# An antibody Fv against a Dyadobacter chagasin domain protein

Target, a proteinase inhibitor I42 chagasin domain-containing protein from Dyadobacter: MKKLLWISLIVLALSTCKCATSKGRHKVVILEKSETTVALRNGSSLIVKLPLQAGTGYDWTLDKGKSQIEEISSSTQKTEKKDLPGGKMIKTFTLRTTKAMGEDVLTFNLSRSFEKGPAAETRILNVIIEP

Starting Fv: VH: EVQLVESGGGLVQPGGSLRLSCAASGFTISNDYIHWVRQAPGKGLEWVAGINVYSGDTYYADSVKGRFTISADTSKNTAYLQMNSLRAEDTAVYYCAREIPSPEIYEWYWGQGTLVTVSS VL: DIQMTQSPSSLSASVGDRVTITCRASQFVKNGAVAWYQQKPGKAPKLLIYGVSILQSGVPSRFSGSGSGTDFTLTISSLQPEDFATYYCQQRSGPSFTFGQGTKVEIK

Folding the sequences together gives this model.
């Protein structure tokens, strides 16, 4: 039966595909709304991207509050899309979970570092950490 | 139309005092920054002071700290620069400028300036 | 205060020349909070470029900006007679909003 040869080829193809077992678990969130919810497994990387207008001195900062999610790094880059040339940038936060399970809240504030008043904008990310 | 008009410049002796006014029209200063920028004759621009009119927070260049005080009176829609212990190097045209504190607005709106001369 | 040091302080060039003006900050300037201004005698400064490299509306395309961190550049690709002016960089990271000392461009 020709189907048995096909099954063997599928098994061989699966044994060579290491991408299915990658330990680079990560979740990318583009935070465009005032409040967003995301789910991820504990220990995953969480990558949060926020639009940022260059040149005004404003920047996004993370207020983790009581969250046990840790900021590994952050960076600001020009947008990769060529159809957005006019000063748009992306602020990227790379975060790591330390909880096995639960809910966390991350607050991102758009402000100038020298100002002490309320942020110009706040965006909330609710994180559901699954086992 | 947005306008800023500086006034109160003039001739003053070293060690003297002077108060500059920056009268705004076409907008309300209550939510803005007002800055003072000076330019000595034949010299460059120097940022002097800024006030967040909403919060009342003030900021000063190192060259004027302790001598100059920026303030605002929202009922008169006017900002002020009180200049004390004036020195010859404070001689300049003084501009006020409006900054809208926004993550998306870059333009400052400038007045035409008022001349302060500090000499004996 | 972040100090902004411009170079050169003055230059002379002919119409059609490429002109380059540099500005160095004493500290890292975050998020492209650098602007360039043109000022003609008796006038308030005119914004040319903000965010290091973004042309303000109505500014000719012969003006361009570049740089990052502490080093920034204004370029005029083909100098025109109306470009006779003094040019300033400004950092806007705050709480001070310091200017460079200026570069006077004289046309031969």
């Amino acid at each position: 039966m020709k189907k048995l040869l096909w099954i063997s080829l599928i098994v061989l193809a699966l044994s060579t595909c290491k991408c299915a077992t990658s330990k680079g678990r990560h979740k990318v969130v583009i935070l465009e709304k005032s409040e967003t919810t995301v789910a991820l497994r504990n220990g995953s990387s969480l990558i949060v991207k926020l639009p940022l207008q260059a040149g005004t001195g404003y920047d996004w900062t993370l207020d983790k509050g009581k969250s046990q999610i840790e900021e590994i790094s952050s960076s600001t880059q020009k947008t990769e899309k060529k159809d957005l040339p006019g000063g748009k940038m992306i602020k990227t936060f790379t975060l790591r979970t330390t909880k096995a399970m639960g809910e966390d809240v991350l607050t991102f504030n758009l402000s100038r570092s020298f100002e002490k008043g309320p942020a110009a904008e706040t965006r909330i990310l609710n994180v559901i950490i699954e086992p | 139309e947005v306008q800023l008009v500086e006034s109160g410049g003039g001739l003053v002796q070293p060690g003297g005092s002077l108060r500059l006014s920056c009268a705004a029209s076409g907008f309300t200063i209550s939510n803005d920054y007002i800055h003072w920028v000076r330019q000595a004759p034949g010299k460059g621009l120097e940022w002097v002071a800024g006030i967040n009119v909403y919060s009342g927070d003030t900021y000063y260049a190192d060259s004027v700290k302790g001598r100059f005080t920026i303030s605002a009176d929202t009922s008169k829609n006017t900002a002020y620069l009180q200049m004390n212990s004036l020195r010859a190097e404070d001689t300049a045209v003084y501009y006020c400028a409006r900054e809208i504190p926004s993550p998306e607005i870059y333009e400052w709106y400038w007045g035409q300036g008022t001349l302060v001369t500090v000499s004996s | 205060d972040i100090q902004m040091t411009q170079s050169p302080s003055s230059l002379s060039a002919s119409v059609g020349d490429r002109v380059t003006i540099t500005c160095r900050a004493s500290q890292f300037v975050k998020n492209g909070a650098v602007a360039w201004y043109q000022q003609k005698p008796g006038k308030a400064p005119k914004l040319l470029i903000y965010g290091v490299s973004i042309l303000q509306s109505g500014v000719p395309s012969r003006f361009s900006g570049s740089g990052s961190g502490t080093d920034f550049t204004l370029t005029i690709s083909s100098l025109q007679p109306e470009d006779f002016a003094t040019y300033y960089c400004q950092q806007r990271s705050g709480p001070s909003f310091t200017f460079g000392q200026g570069t006077k461009v004289e046309i031969k």

The site combined target loops (A54 to Y58, G86 and G87, and R112 to K116) with strand residues including L52, D59, T76 and L110. VH Y33, VH Y59, VL P95 and VL F97 gathered around target F114, and VH E99 formed a salt bridge with target R112. VH P103 lay against target Y58 and L110, while VL N31 hydrogen-bonded near target G55.

All structures and binding outcomes here were predicted, not measured. Numbering is sequential along each chain, and residues without a VH or VL label belong to the target. Each round modified the incumbent, the best design up to that point.

## 1. VH position 103

The mutation was P to Y at VH position 103, in CDR-H3. The proline had rested against Y58 and L110, its backbone hydrogen-bonded to T56.

The way I read the prediction, this was a loss for binding. The tyrosine kept L110 and hydrogen-bonded to E121, but gave up Y58 and T56, and VL N31 lost its bonds to D59 and T76. Proline's compact, rigid ring probably seated the loop better.

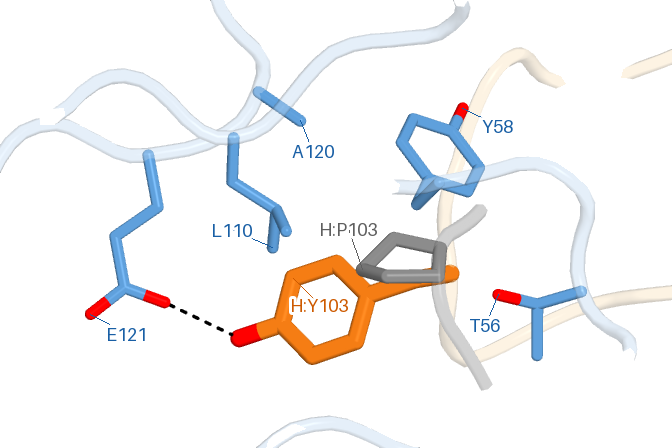
P to Y at VH position 103 near target T56, Y58, L110 and E121, with the old side chain gray, the new one orange and target residues blue. Each close-up shows one of several predicted models, with close polar atoms joined by dashes; the text counts only contacts that most of the models share.

## 2. VH positions 101 and 103, VL position 95

This round combined P to Y at VH position 101, P to A at VH position 103 and P to N at VL position 95. VH P101 had grazed Y58, R112 and E115, VH P103 had contacted T56, Y58 and L110, and VL P95 had leaned on F114.

When these were modeled, the complex was greatly destabilized. The variant could not be placed reliably, leaving no contacts to interpret. Removing several prolines may have loosened both CDR3 loops.

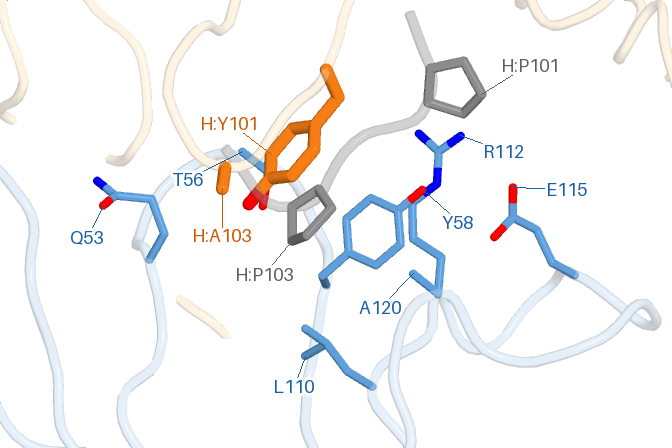
P to Y at VH position 101 and P to A at VH position 103, near target Y58, L110 and R112.

## 3. VH positions 33 and 103, VL position 95

The mutations were Y to S at VH position 33, P to S at VH position 103 and P to K at VL position 95. The tyrosine had covered F114 and hydrogen-bonded to E115; the prolines had met Y58 and L110, and F114, respectively.

With these in the sequence, predicted affinity was lower. The binder shifted: VH S33 only brushed Y58 and R112, VH S103 moved to P51, W60, E121 and R123, and VL K95 stayed on F114. New hydrogen bonds apparently did not compensate for lost packing and VL N31's release of G55 and D59.

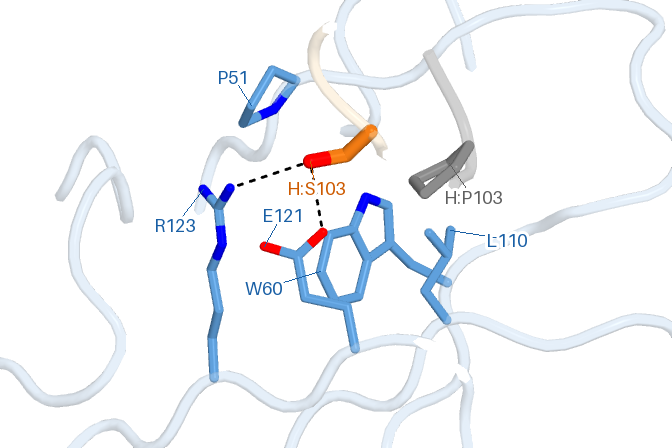
P to S at VH position 103, with the old binder overlaid on the new pose, near target P51, W60, E121 and R123.

## 4. VH position 103, VL positions 51 and 54

P to V at VH position 103 came with G to Y at VL position 51 and I to F at VL position 54. The proline had sat against Y58 and L110, the glycine had skimmed A54 and G55, and the isoleucine had touched G87.

Much weaker binding was computed, with no trustworthy placement on the target. Larger CDR-L2 side chains may have crowded the glycine-rich target loops, though the proline replacement could also have been responsible.

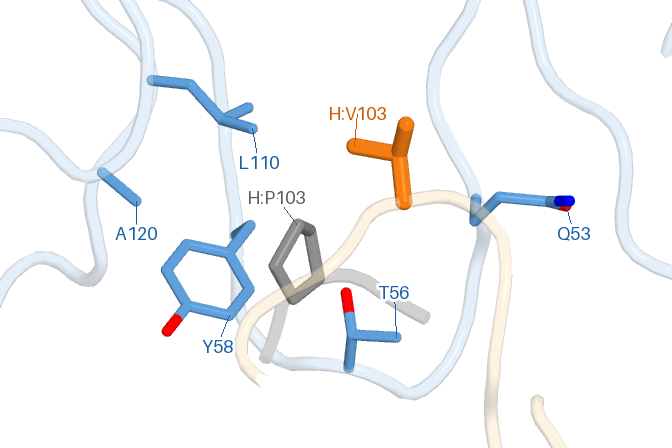
P to V at VH position 103, near target T56, Y58 and L110.

## 5. VH position 33

The mutation was Y to Q at VH position 33, in CDR-H1, where the tyrosine had engaged F114 and E115.

The variant was predicted to be less able to bind. The glutamine hydrogen-bonded to Y58 instead, and the binder moved. CDR-H2 gained contacts with E115, K116 and G117, but VH P103 left T56 and Y58, and VL N31 lost G55. The aromatic ring probably helped fix the binder's orientation.

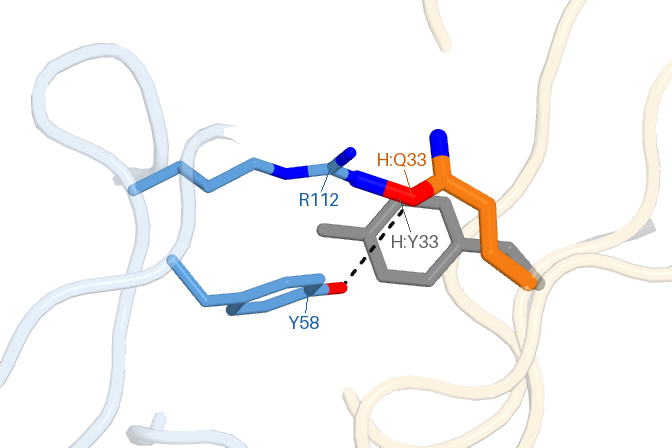
Y to Q at VH position 33, with the old binder overlaid on the new pose, near target Y58 and R112.

## 6. VH position 105

The mutation was I to Q at VH position 105, whose isoleucine had only grazed T56.

The predicted outcome was a loss of binding. The glutamine brushed Q53, VH E104 came near the similarly negative E121, and hydrogen bonds were lost from VH P103 to T56 and from VL N31 to D59 and T76. The cost seemed indirect, perhaps from a repositioned CDR-H3.

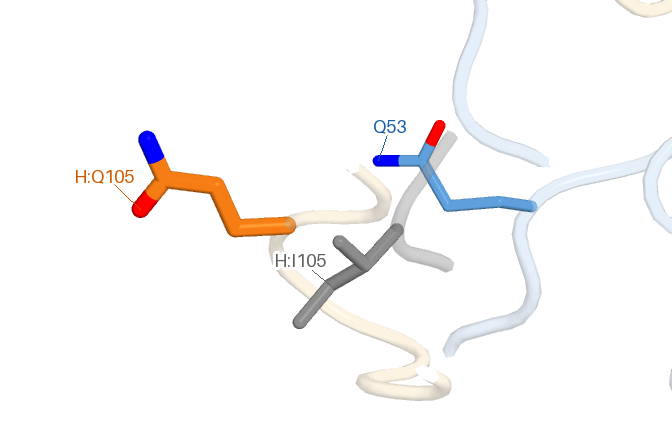
I to Q at VH position 105, with the old binder overlaid on the new pose, near target Q53.

## 7. VH position 105, VL positions 33 and 93

This round combined I to S at VH position 105, A to V at VL position 33 and S to D at VL position 93. The old residues had lightly touched T56, G55 and G57, and F114, respectively.

As I read the prediction, this was a gain for binding, and the variant became the incumbent. VL V33 settled against G55, VH S105 still grazed T56, and VL D93 made no lasting contact. VH Y33 added packing against E115.

The gain came despite VL R92 approaching the positive R112 and the loss of contacts from VH P103 to T56, VL N31's packing against D59, and VL F97 to F114. Valine plausibly filled space over the exposed glycine backbone, but no mutation was tested alone.

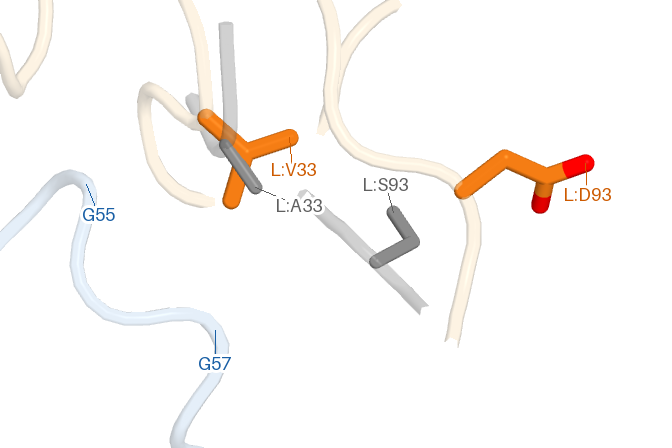
A to V at VL position 33 and S to D at VL position 93, with target G55 and G57.

## 8. VH positions 102 and 106, VL position 31

The mutations were S to I at VH position 102, Y to N at VH position 106 and N to Y at VL position 31. The serine had skimmed T56 and Y58, and the tyrosine G55. The asparagine had bonded to D59 and T76 and, backbone to backbone, to G55.

In the model, the complex was strongly destabilized. Both VH replacements remained marginal contacts, while VL Y31 lost those bonds and merely brushed M89. VL V33 left G55, though VH P101 gained a backbone bond to Y58. Losing asparagine's network was the likeliest cause.

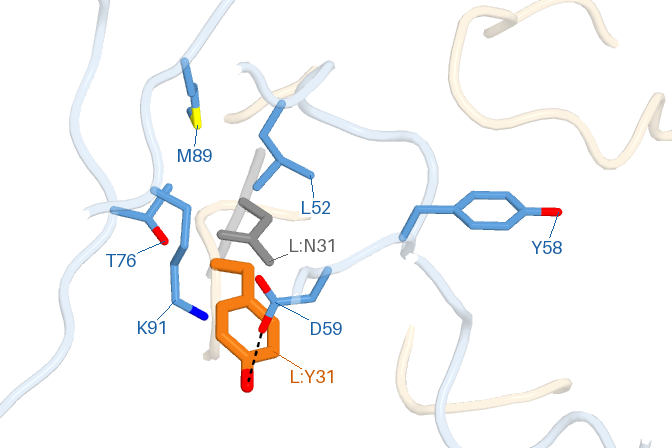
N to Y at VL position 31, near target L52, D59, T76 and M89.

## 9. VH position 33, VL positions 31 and 95

Y to F at VH position 33 joined N to V at VL position 31 and P to L at VL position 95. The tyrosine had held F114 and E115, the asparagine G55, D59 and T76, and the proline F114.

With these in place, expected affinity was far lower. VH F33 and VL L95 preserved the packing, but the hydrogen bond to E115 disappeared. VL V31 only grazed M89, and VL V33 again left G55. Added CDR-L2 contacts with A54 and G55 apparently could not replace the polar anchors.

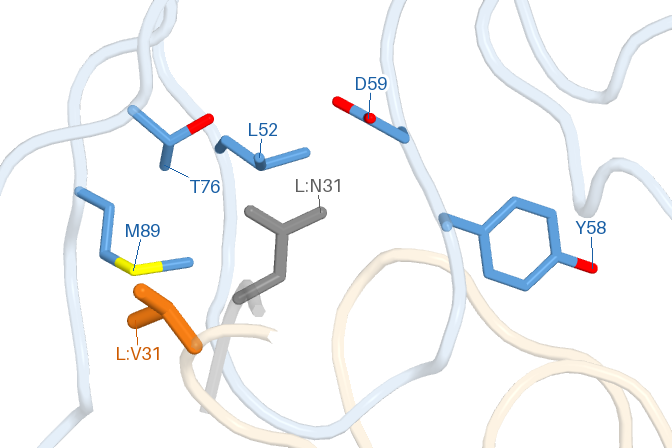
N to V at VL position 31, near target L52, D59, T76 and M89.

## 10. VH position 106

The mutation was Y to F at VH position 106, where the tyrosine had made slight contact with G55.

Tighter binding was computed, and this variant became the incumbent, retaining the round 7 mutations. The phenylalanine lightly touched G55 and T56, too small a change to explain the gain. Perhaps the hydroxyl had lacked a good partner.

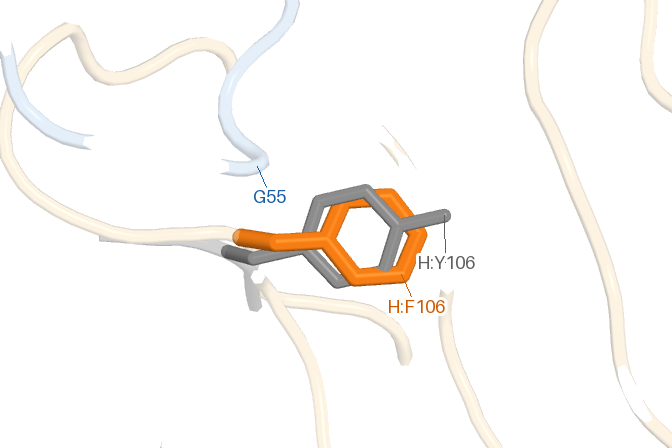
Y to F at VH position 106, near target G55.

## 11. VH positions 33 and 104, VL position 95

The mutations were Y to F at VH position 33, E to N at VH position 104 and P to Q at VL position 95. The tyrosine had engaged F114 and E115, the glutamate had brushed Q53 and T56, and the proline had met F114.

This variant was predicted to bind less well. VH N104 and VL Q95 kept their predecessors' contacts, whereas VH F33 retained F114 but lost E115. That suggested, without isolating it, a role for the tyrosine hydroxyl.

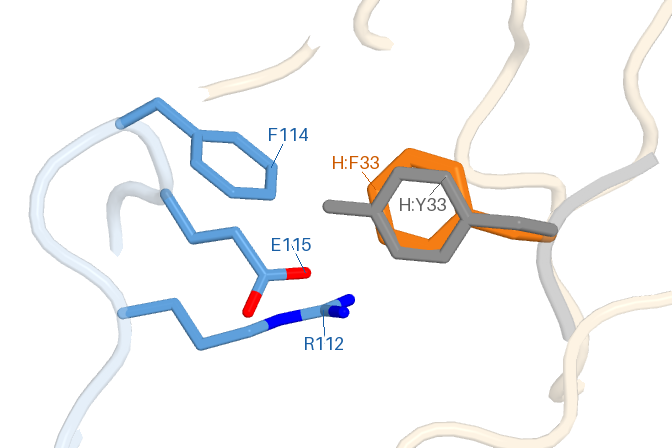
Y to F at VH position 33, near target R112, F114 and E115.

## 12. VH position 104, VL positions 31 and 54

E to N at VH position 104 accompanied N to Y at VL position 31 and I to S at VL position 54. The glutamate had grazed Q53 and T56, the asparagine had contacted L52, G55, D59 and T76, and the isoleucine had rested on G87.

The modeled outcome was a loss of binding. VH N104 stayed peripheral, and VL S54 hydrogen-bonded to Q53 and the backbones of G86 and G87. VL Y31 held D59 but not L52, G55 or T76, and VL G32 lost its backbone bond to G55. Tyrosine was probably too large to reproduce asparagine's fit.

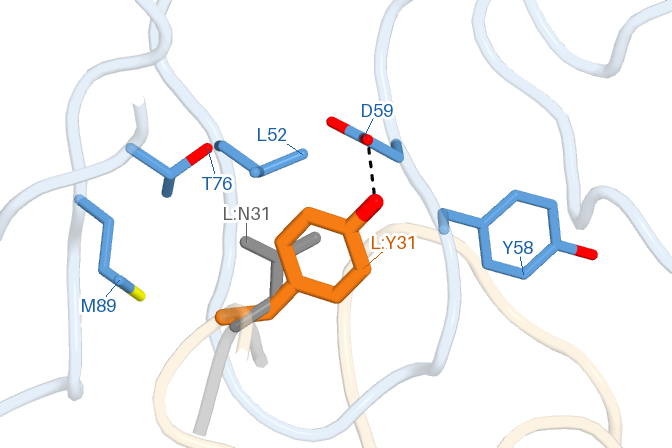
N to Y at VL position 31, near target L52, D59 and T76.

## 13. VH position 57

The mutation was D to E at VH position 57, in CDR-H2, where the aspartate had formed a salt bridge with K116.

To my eye, the prediction was a non-event for binding, and the incumbent stayed. Glutamate kept the salt bridge, presumably because the flexible lysine accommodated its extra length.

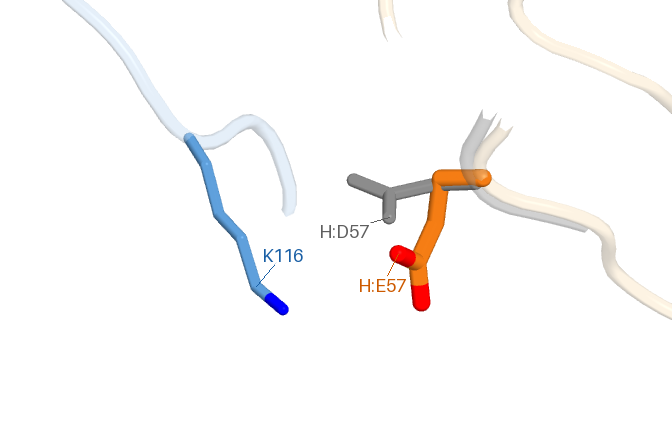
D to E at VH position 57, beside target K116.

## 14. VH positions 52 and 103, VL position 95

This round combined N to D at VH position 52, P to Y at VH position 103 and P to L at VL position 95. The asparagine had skimmed E115; the prolines had lain against Y58 and L110, and F114, respectively.

When modeled, the complex was severely destabilized. VH D52 put a negative charge beside E115, and VL N31 lost L52. VH Y103 kept its packing and added A120, while VL L95 retained F114. Charge repulsion probably contributed, although the tyrosine had already been unfavorable alone in round 1.

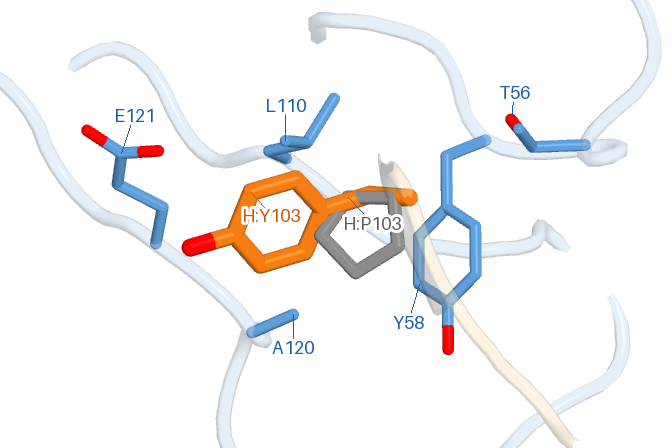
P to Y at VH position 103, near target Y58, L110 and A120.

## 15. VL position 94

The mutation was G to A at VL position 94, in CDR-L3, where the glycine had just brushed F114.

With alanine in the sequence, predicted affinity was lower. Its contact with F114 remained slight, and VL N31 lost L52. The contacts offered little explanation; the loop may have needed glycine's backbone freedom.

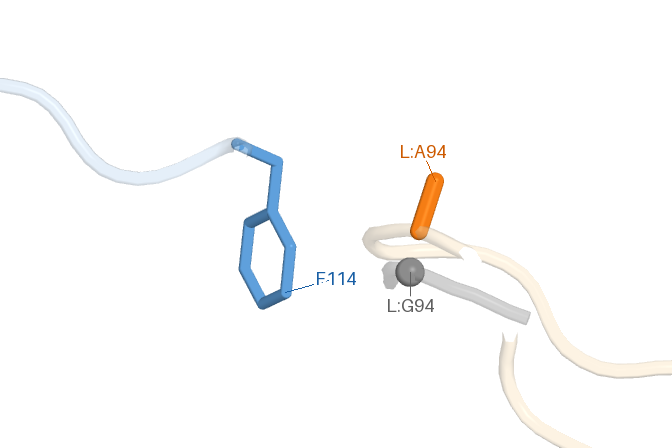
G to A at VL position 94, near target F114.

## The final design and what the target wants

The best design came from round 10: VH: EVQLVESGGGLVQPGGSLRLSCAASGFTISNDYIHWVRQAPGKGLEWVAGINVYSGDTYYADSVKGRFTISADTSKNTAYLQMNSLRAEDTAVYYCAREIPSPESFEWYWGQGTLVTVSS VL: DIQMTQSPSSLSASVGDRVTITCRASQFVKNGVVAWYQQKPGKAPKLLIYGVSILQSGVPSRFSGSGSGTDFTLTISSLQPEDFATYYCQQRDGPSFTFGQGTKVEIK

It carried I to S at VH position 105, Y to F at VH position 106, A to V at VL position 33 and S to D at VL position 93. Its predicted binding was far better than the starting design's, with moderate confidence in the interface.

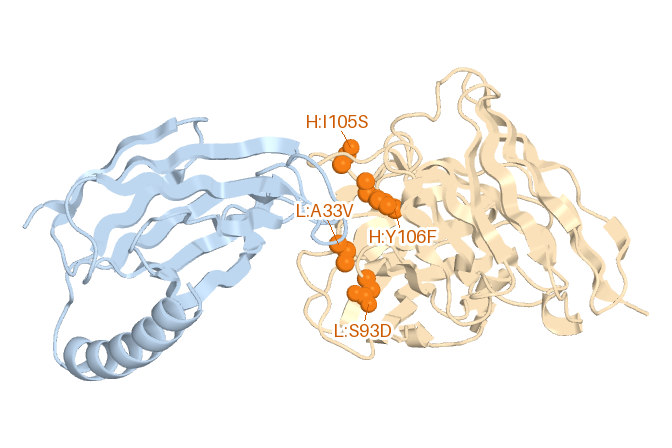
The final complex, with the target pale blue, the binder pale orange and the mutated side chains as orange spheres.

The predictions favored tyrosine at VH position 33, its ring against F114 and its hydroxyl available to E115, and compact proline at VH position 103 against Y58 and L110. They favored asparagine at VL position 31, bonding to D59 and T76, with the VL N31 and VL G32 backbones meeting G55. Every variant replacing one of these three side chains fared worse, although VL N31 was never changed alone.

Around G55, the favored design had modest hydrophobic side chains, VL V33 and VH F106, with only the phenylalanine's benefit isolated. Complementary charges paired VH E99 with R112, VL K30 with D59, and either acid at VH position 57 with K116. Several other residues replaced VL P95 while keeping contact with F114, but always in unfavorable combinations, so its own importance remained uncertain.

The predictions argued against alanine at VL position 94, glutamine at VH position 105 and, more tentatively, an acid beside E115 or added bulk in CDR-L2. New hydrogen bonds did not appear to repay disturbing the existing anchors.